The target is a T9SS type A sorting domain-containing protein from a Flavobacteriales bacterium.

Target sequence: MQSGVYIYPNPIKENVTIRINNFNGNIQTEVYDLIGHRLQSTNETTFSLQDYAIEIYILKVAYGDKLQEVKVIKQ

Starting minibinder sequence: SERALITKLAAMFEMFGMSDEAARAFQDEALREARRRFPDGDYRKVSKALVDRIVAKYAGDIDDPELFAKLLLNAAPNL

Predicted structure:
């Protein structure tokens, strides 16, 4: 995980929050399963994985001209 | 399938902080048990007891071993 992007909680029970230090623009997040299916796309900084199976997912967080990819666990 | 199991375990080893040595030992044991009990590579009927037993052997080398076991058990039908 690069410094400056914080994703919590991990593991995630229902809601996940993305916080980025020193950035106050819009954030776009896409959620993928491990085989590459896009499951969700959102511009909210907090959103729900309530109906997701217990699994590892990939969050692709776009902010400014940057993209951060983070693996998370849904429990 | 065995290939899917190997791929899944590799992702889990990384996320749960396992050393290369512990990860290799876990994988060798898990594959041995999977081949013996599920030679067709269909893990839908894997027991919680089996998963818990193998994970317990390596619990000192796994960040959050209870979650590791739960994730593996829940993933098994789709591997």
């Amino acid at each position: 995980m690069q410094s400056g992007v914080y994703i919590y909680p991990n593991p995630i029970k229902e809601n996940v929050t993305i916080r980025i230090n020193n950035f106050n623009g819009n954030i776009q997040t896409e959620v993928y399963d491990l085989i590459g299916h896009r499951l969700q796309s959102t511009n909210e900084t907090t959103f729900s994985l309530q109906d997701y199976a217990i699994e590892i997912y990939i969050l692709k967080v776009a902010y400014g001209d940057k993209l951060q990819e983070v693996k998370v666990i849904k429990q | 399938s065995e290939r899917a199991l190997i791929t899944k375990l590799a992702a889990m080893f990384e996320m749960f902080g396992m050393s290369d040595e512990a990860a290799r030992a876990f994988q060798d044991e898990a594959l041995r048990e999977a081949r013996r009990r599920f030679p067709d590579g269909d893990y839908r009927k894997v027991s919680k007891a089996l998963v818990d037993r193998i994970v317990a052997k390596y619990a000192g080398d796994i960040d959050d071993p209870e979650l590791f076991a739960k994730l593996l058990l829940n993933a098994a039908p789709n591997l």

All the structures and effects on binding described here are computed predictions, not laboratory measurements.

## Trial 1: Lys8 and Asn74

In the starting binder, our first working design, Lys8 forms a salt bridge with target Glu55, and Asn74 grazes target Ile54. What is your call on Lys8 to Ile with Asn74 to Asp: keep, cut, or indifferent?

Cut; predicted binding worsens sharply, and no reliable bound arrangement emerges. Removing a positive charge and adding a negative one near an acidic target residue may both hurt.

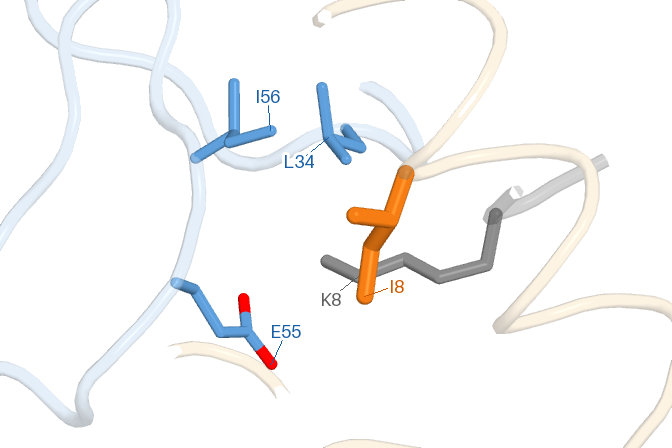
Binder edit Lys8 to Ile, with the old side chain gray, the new one orange, and target Leu34, Glu55 and Ile56 blue. The close-ups each come from a single predicted structure, whose polar contacts are dashed; the text goes by what most predictions agree on, which may be fewer bonds.

## Trial 2: Met15, Phe16 and Leu71

Binder Met15 lies against target Ile56, Lys71, Val72 and Ile73. Binder Phe16 also meets target Ile73, while binder Leu71 covers target Ile54, Glu55 and Ile56. With Met15 to Leu, Phe16 to Leu and Leu71 to Ile, is binding increased, decreased, or unchanged?

Decreased, in the prediction, and the binder's placement becomes uncertain. All three side chains remain hydrophobic, which suggests that shape matters too.

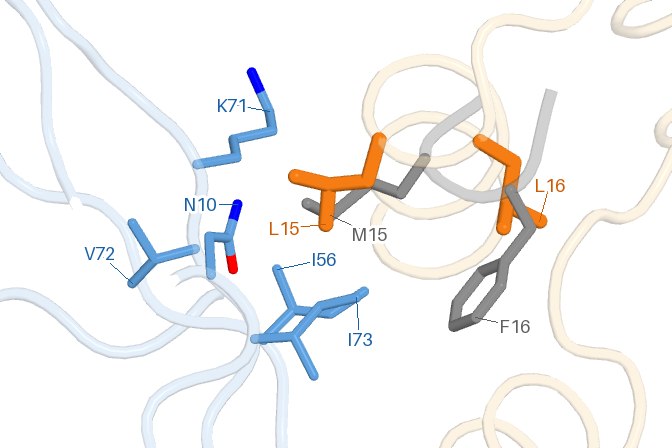
Binder edits Met15 to Leu and Phe16 to Leu, with target Ile56, Lys71, Val72 and Ile73.

## Trial 3: Glu14, Leu71 and Asn74

Binder Glu14 brushes target Lys71, binder Leu71 rests on target Ile54 through Ile56, and binder Asn74 just reaches target Ile54. What do Glu14 to Asp, Leu71 to Glu and Asn74 to Leu do to the interaction?

They greatly loosen the modelled interaction, leaving no trustworthy contacts to inspect. Burying a carboxylate against isoleucines is costly, so Glu71 is a reasonable suspect, though the other edits may contribute.

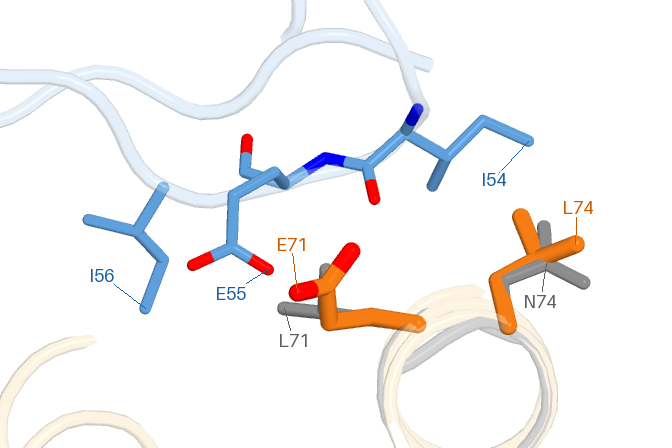
Binder edits Leu71 to Glu and Asn74 to Leu, overlaid on the earlier design's pose beside target Ile54, Glu55 and Ile56.

## Trial 4: Glu14

Now take Glu14 alone, on the binder's first helix, in light contact with target Lys71. Does Glu14 to Ile make this a better binder?

No, it is predicted to make a worse one, with no dependable docking. Opposite charges attract without close packing, so the glutamate may offer more than its slight contact suggests.

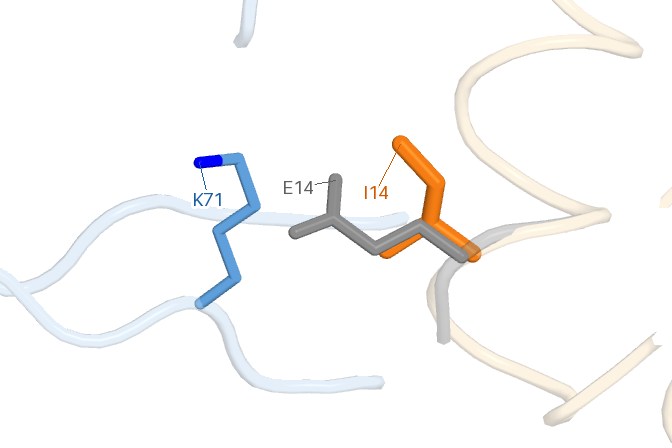
Binder edit Glu14 to Ile, with target Lys71.

## Trial 5: Phe16, Leu67 and Lys70

Binder Phe16 and Leu67 both press on target Ile73, the leucine also reaching target Pro11, and binder Lys70 lies along target Ile54. Would you keep, cut or shrug at Phe16 to Met, Leu67 to Ala and Lys70 to Arg?

Cut them; computed binding is far worse, and the complex is poorly defined. Losing an aromatic ring and most of a leucine plausibly uncovers target Ile73, although the arginine's effect cannot be separated out.

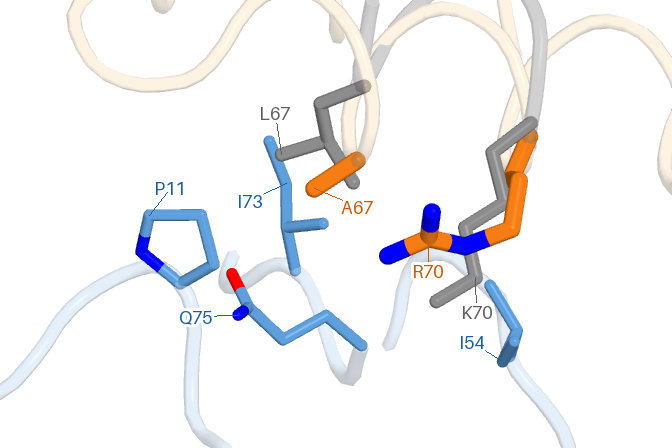
Binder edits Leu67 to Ala and Lys70 to Arg, with target Pro11, Ile54, Ile73 and Gln75.

## Trial 6: Met15 and Ala76

Binder Met15 sits on the target's strands at Ile56 and Lys71 through Ile73, whereas binder Ala76 has no lasting target contact. How would you classify binding after Met15 to Glu and Ala76 to Phe: increased, decreased, or unchanged?

Predicted binding is decreased, and where the binder sits is unclear. Even with target Lys71 nearby, this largely hydrophobic patch probably suits a glutamate poorly, but the added phenylalanine could also matter.

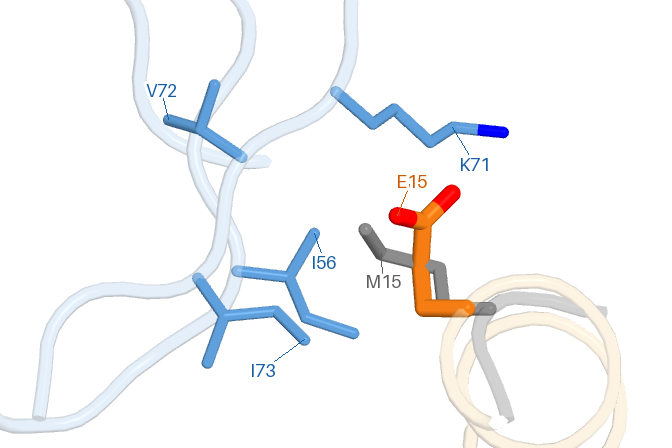
Binder edit Met15 to Glu, with target Ile56, Lys71, Val72 and Ile73.

## Trial 7: Ala11, Lys70 and Leu71

Binder Ala11 skims target Ile56, binder Lys70 leans on target Ile54, and binder Leu71 spans target Ile54 through Ile56. Can you say what Ala11 to Asp, Lys70 to Leu and Leu71 to Ala do to the interaction?

They are expected to loosen it severely, and no convincing complex forms. One reading is that target Ile56 loses hydrophobic cover just as it acquires a charged neighbour.

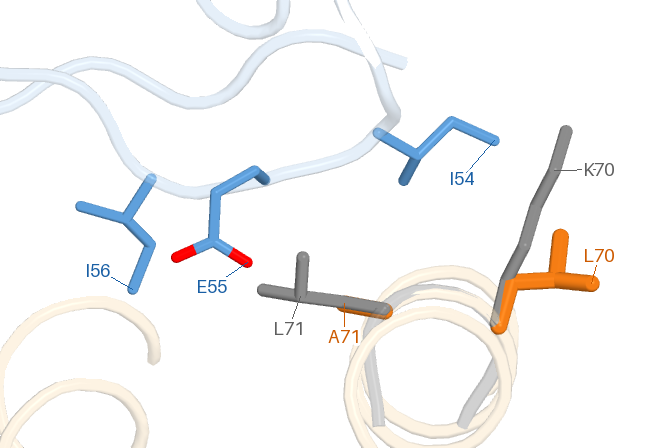
Binder edits Leu71 to Ala and Lys70 to Leu, superimposed on the earlier design's pose with target Ile54, Glu55 and Ile56.

## Trial 8: Ala11 and Leu71

Binder Ala11 and Leu71 both adjoin target Ile56, the alanine only lightly. Do Ala11 to Phe and Leu71 to Tyr make a better binder?

No, a far worse one by prediction, with no settled placement. The two rings may be too bulky to let the helices lie against the target. The working design is still the starting sequence.

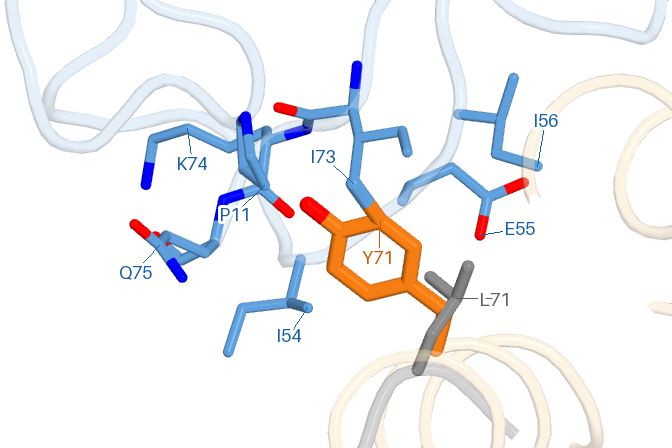
Binder edit Leu71 to Tyr, with target residues including Ile54, Glu55, Ile56 and Ile73.

## Trial 9: Ala4, Arg36 and Pro77

Ala4, Arg36 and Pro77 lie on the binder's first, second and fourth helices, and none touches the target consistently. What is your call on Ala4 to Val, Arg36 to Glu and Pro77 to Arg: keep, cut, or indifferent?

Keep; predicted binding improves, and all three enter the working design. Val4 just reaches target Ile35, while Glu36 and Arg77 find no regular target partner. Binder Lys8 and Ala11 now pack against target Leu34, and Ala11 against target Ile56 too. Meanwhile, binder Lys70 eases off target Ile54, and binder Leu71 off target Ile56. The first helix seems to settle closer to the target's loop, but no single edit can claim that.

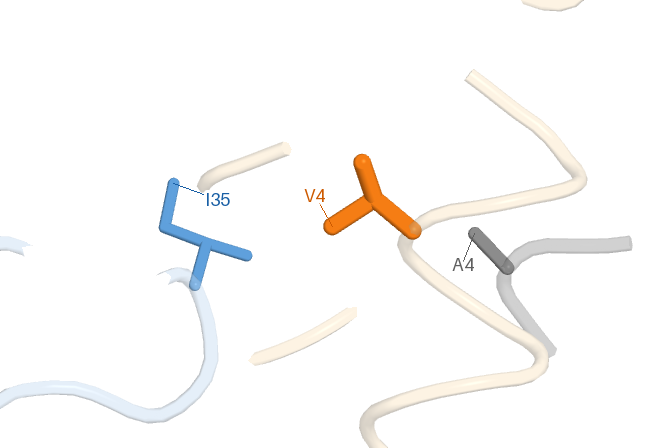
Binder edit Ala4 to Val, with target Ile35.

## Trial 10: Met15

Binder Met15 still nestles among target Ile56, Lys71, Val72 and Ile73. Does Met15 to Phe leave binding increased, decreased, or unchanged?

Greatly decreased, as computed, and the binder cannot be placed with confidence. A flexible, unbranched methionine probably fits where a rigid ring cannot. That agrees with the losses in the trials containing Leu15 and Glu15.

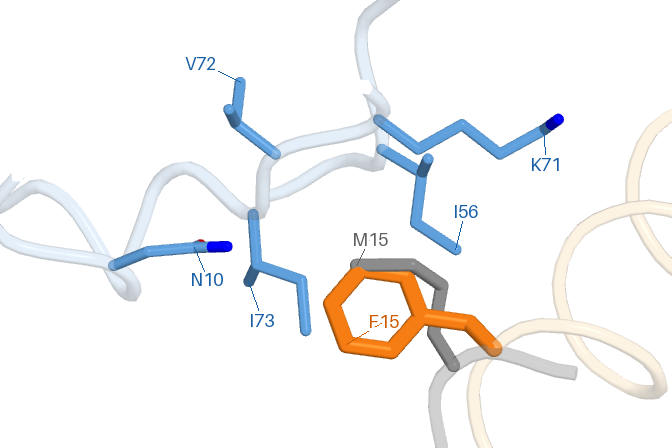
Binder edit Met15 to Phe, with target Asn10, Ile56, Lys71, Val72 and Ile73.

## Trial 11: Lys48

Lys48, on the binder's third helix, makes no persistent contact with the target. What does Lys48 to Glu do to the interaction?

Nothing notable; the predicted interaction holds about level. Glu48 does not engage the target either, which likely explains why reversing the charge matters so little. The working design retains Lys48.

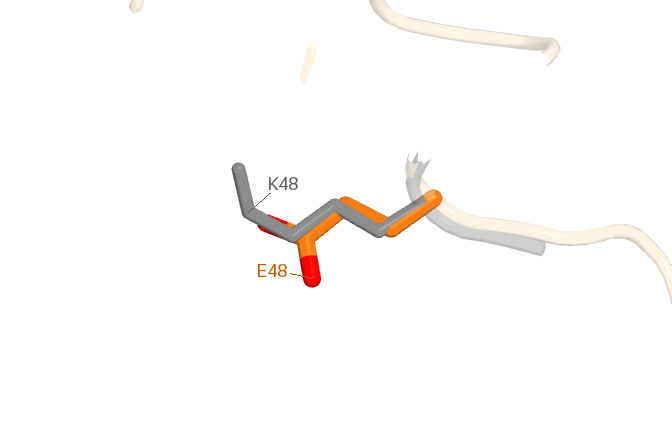
Binder edit Lys48 to Glu, with no target residue near enough to be drawn.

## Trial 12: Thr7 and Asn74

Binder Thr7 grazes target Leu34, and binder Asn74 now hydrogen bonds to the backbone of target Ile54. Is the binder better with Thr7 to Ile and Asn74 to Ala?

Yes, it is predicted to be, and both edits join the working design. Ile7 still only brushes target Leu34, while Ala74 packs against target Ile54 in place of the hydrogen bond. Nonpolar side chains may suit these loop residues better, since a polar group must shed water to make its bond. Either edit could supply the gain.

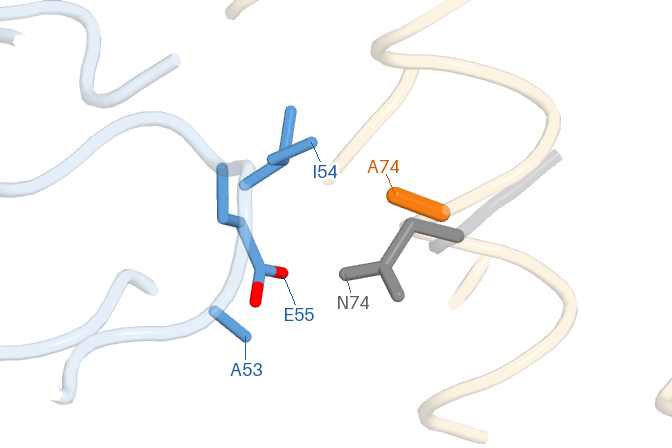
Binder edit Asn74 to Ala, with target Ala53, Ile54 and Glu55.

## Trial 13: Phe16, Lys70 and Ala74

Binder Phe16 rests on target Ile73, binder Lys70 skims target Ile54 and Gln75, and binder Ala74 sits against target Ile54. Do Phe16 to His, Lys70 to Glu and Ala74 to Asn earn a keep, a cut, or indifference?

A cut; modelled binding worsens. Glu70 lies against target Ile54, Asn74 recovers its backbone hydrogen bond, and binder Leu67 gains packing with target Pro11, but His16 scarcely reaches target Ile73. The new contacts may not repay the nonpolar packing lost at binder positions 16 and 74.

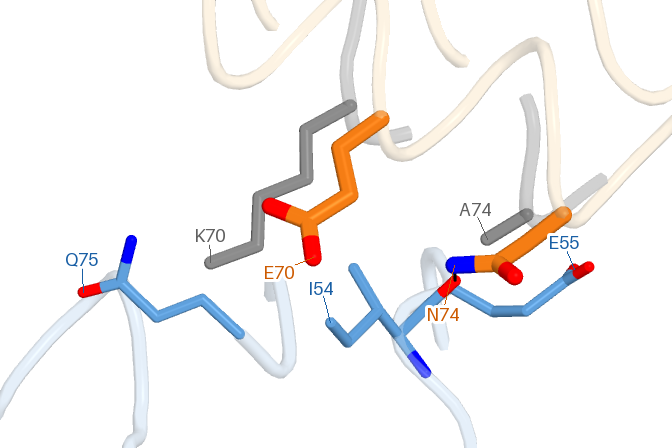
Binder edits Lys70 to Glu and Ala74 to Asn, with target Ile54, Glu55 and Gln75.

## Trial 14: Lys8 and Glu14

Binder Lys8 lies across target Leu34 and Glu55, forming a salt bridge with the latter, and binder Glu14 now forms another with target Lys71. After Lys8 to Gln and Glu14 to Ala, is binding increased, decreased, or unchanged?

Decreased, by a large predicted margin. Gln8 manages a hydrogen bond to target Glu55, while Ala14 has no steady target partner. A neutral hydrogen bond apparently cannot replace the charge pairs, consistent with the earlier losses involving these positions.

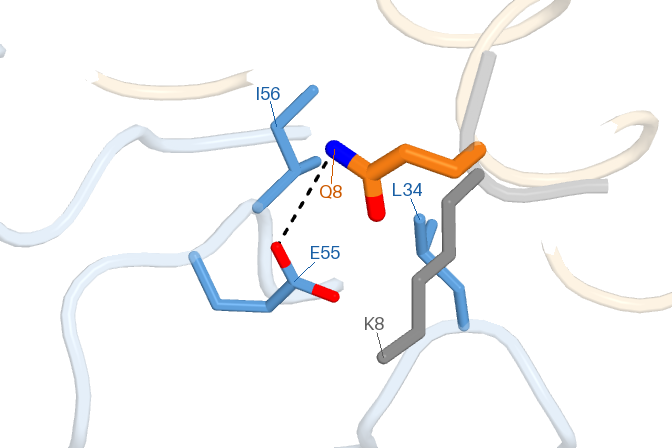
Binder edit Lys8 to Gln, with target Leu34, Glu55 and Ile56.

## Trial 15: Phe16 and Leu71

Binder Phe16 meets target Ile73, and binder Leu71 now covers target Ile54, Glu55, Ile56 and Ile73. What happens to the interaction with Phe16 to Leu and Leu71 to Glu?

It loosens drastically in the prediction, and no credible bound position remains. Glu71 would put a negative charge among isoleucines and beside target Glu55, which is probably costly, and losing the Phe16 ring may add to that.

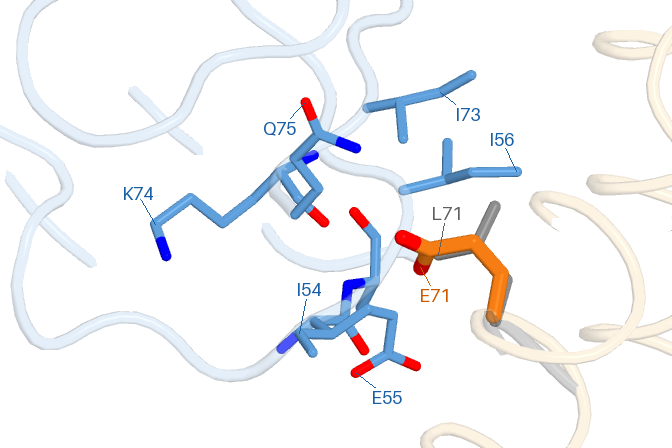
Binder edit Leu71 to Glu, overlaid on the earlier design's pose with target Ile54, Glu55, Ile56 and Ile73.

## Trial 16: Ile7, Ala11 and Lys70

Binder Ala11 is tucked against target Leu34, Ile56 and Lys71. More lightly, binder Ile7 touches target Leu34, and binder Lys70 touches target Ile54 and Gln75. Do Ile7 to Trp, Ala11 to Glu and Lys70 to Thr give us a better binder?

No, the prediction is a much worse one, whose contacts cannot be trusted. Binder position 11 may have room only for something small. Asp, Phe and Glu there all accompany large losses, though never as lone edits.

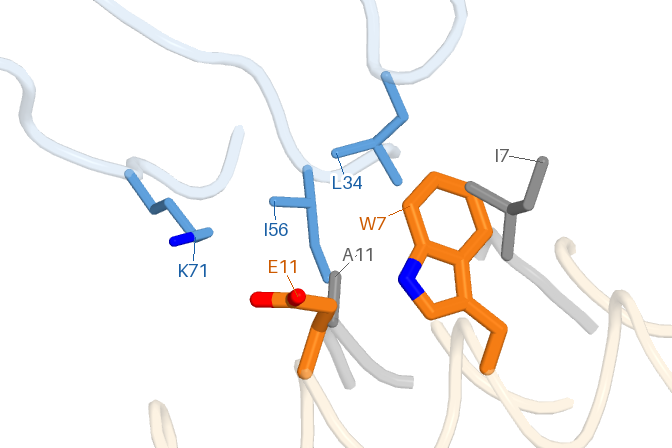
Binder edits Ala11 to Glu and Ile7 to Trp, with target Leu34, Ile56 and Lys71.

## Trial 17: Met12

Met12, on the binder's first helix, presses against target Ile56. What is your call on Met12 to Ile: keep, cut, or indifferent?

Keep; computed binding improves, and the edit enters the working design. Ile12 holds the contact with target Ile56, and binder Asn78, on the fourth helix, gains a hydrogen bond to target Glu55. The shorter, branched side chain may subtly adjust how the helices sit.

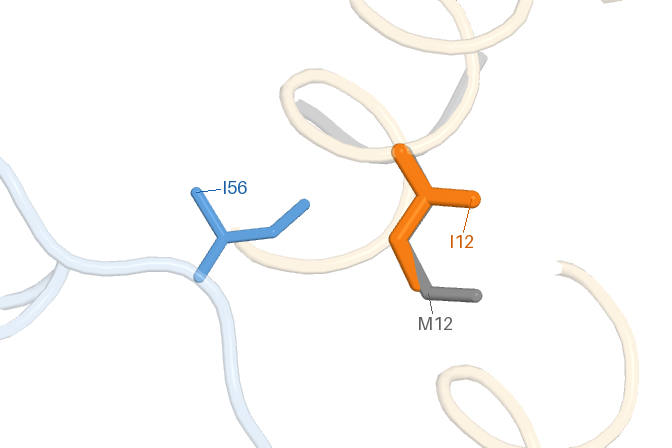
Binder edit Met12 to Ile, with target Ile56.

## What this target wants

The best design overall carries Ala4 to Val, Thr7 to Ile, Met12 to Ile, Arg36 to Glu, Asn74 to Ala and Pro77 to Arg. It is predicted to bind far better than the start, with a confidently modelled interface.

Final sequence: SERVLIIKLAAIFEMFGMSDEAARAFQDEALREARERFPDGDYRKVSKALVDRIVAKYAGDIDDPELFAKLLLAAARNL

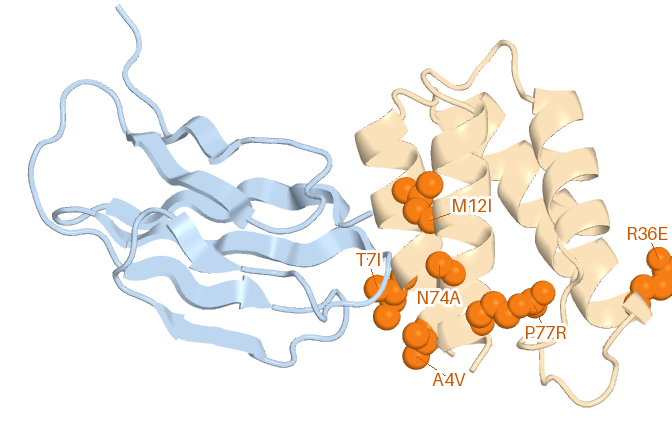
The whole final complex, with the target pale blue, the binder pale orange and the side chains that differ from the start as orange spheres.

The predictions favor a closely fitted hydrophobic face built from the binder's first and fourth helices. Over target Ile56 and Ile73, that means a flexible Met15, a branched Ile12, an aromatic Phe16 and an aliphatic Leu71 on the binder. They also favor small side chains at binder Ala11 and Ala74, and nonpolar Val4 and Ile7 against target Ile35 and Leu34, respectively. Among these positions, only 12 and 15 are tested alone, so the other preferences are less certain.

Around that face, the predictions favor complementary charges, with binder Lys8 opposite target Glu55 and binder Glu14 opposite target Lys71, plus a hydrogen bond from binder Asn78 to target Glu55. They argue against removing those charge pairs, putting acids or aromatic rings at binder positions 11, 15 and 71, and assuming that one hydrophobic side chain can stand in for another.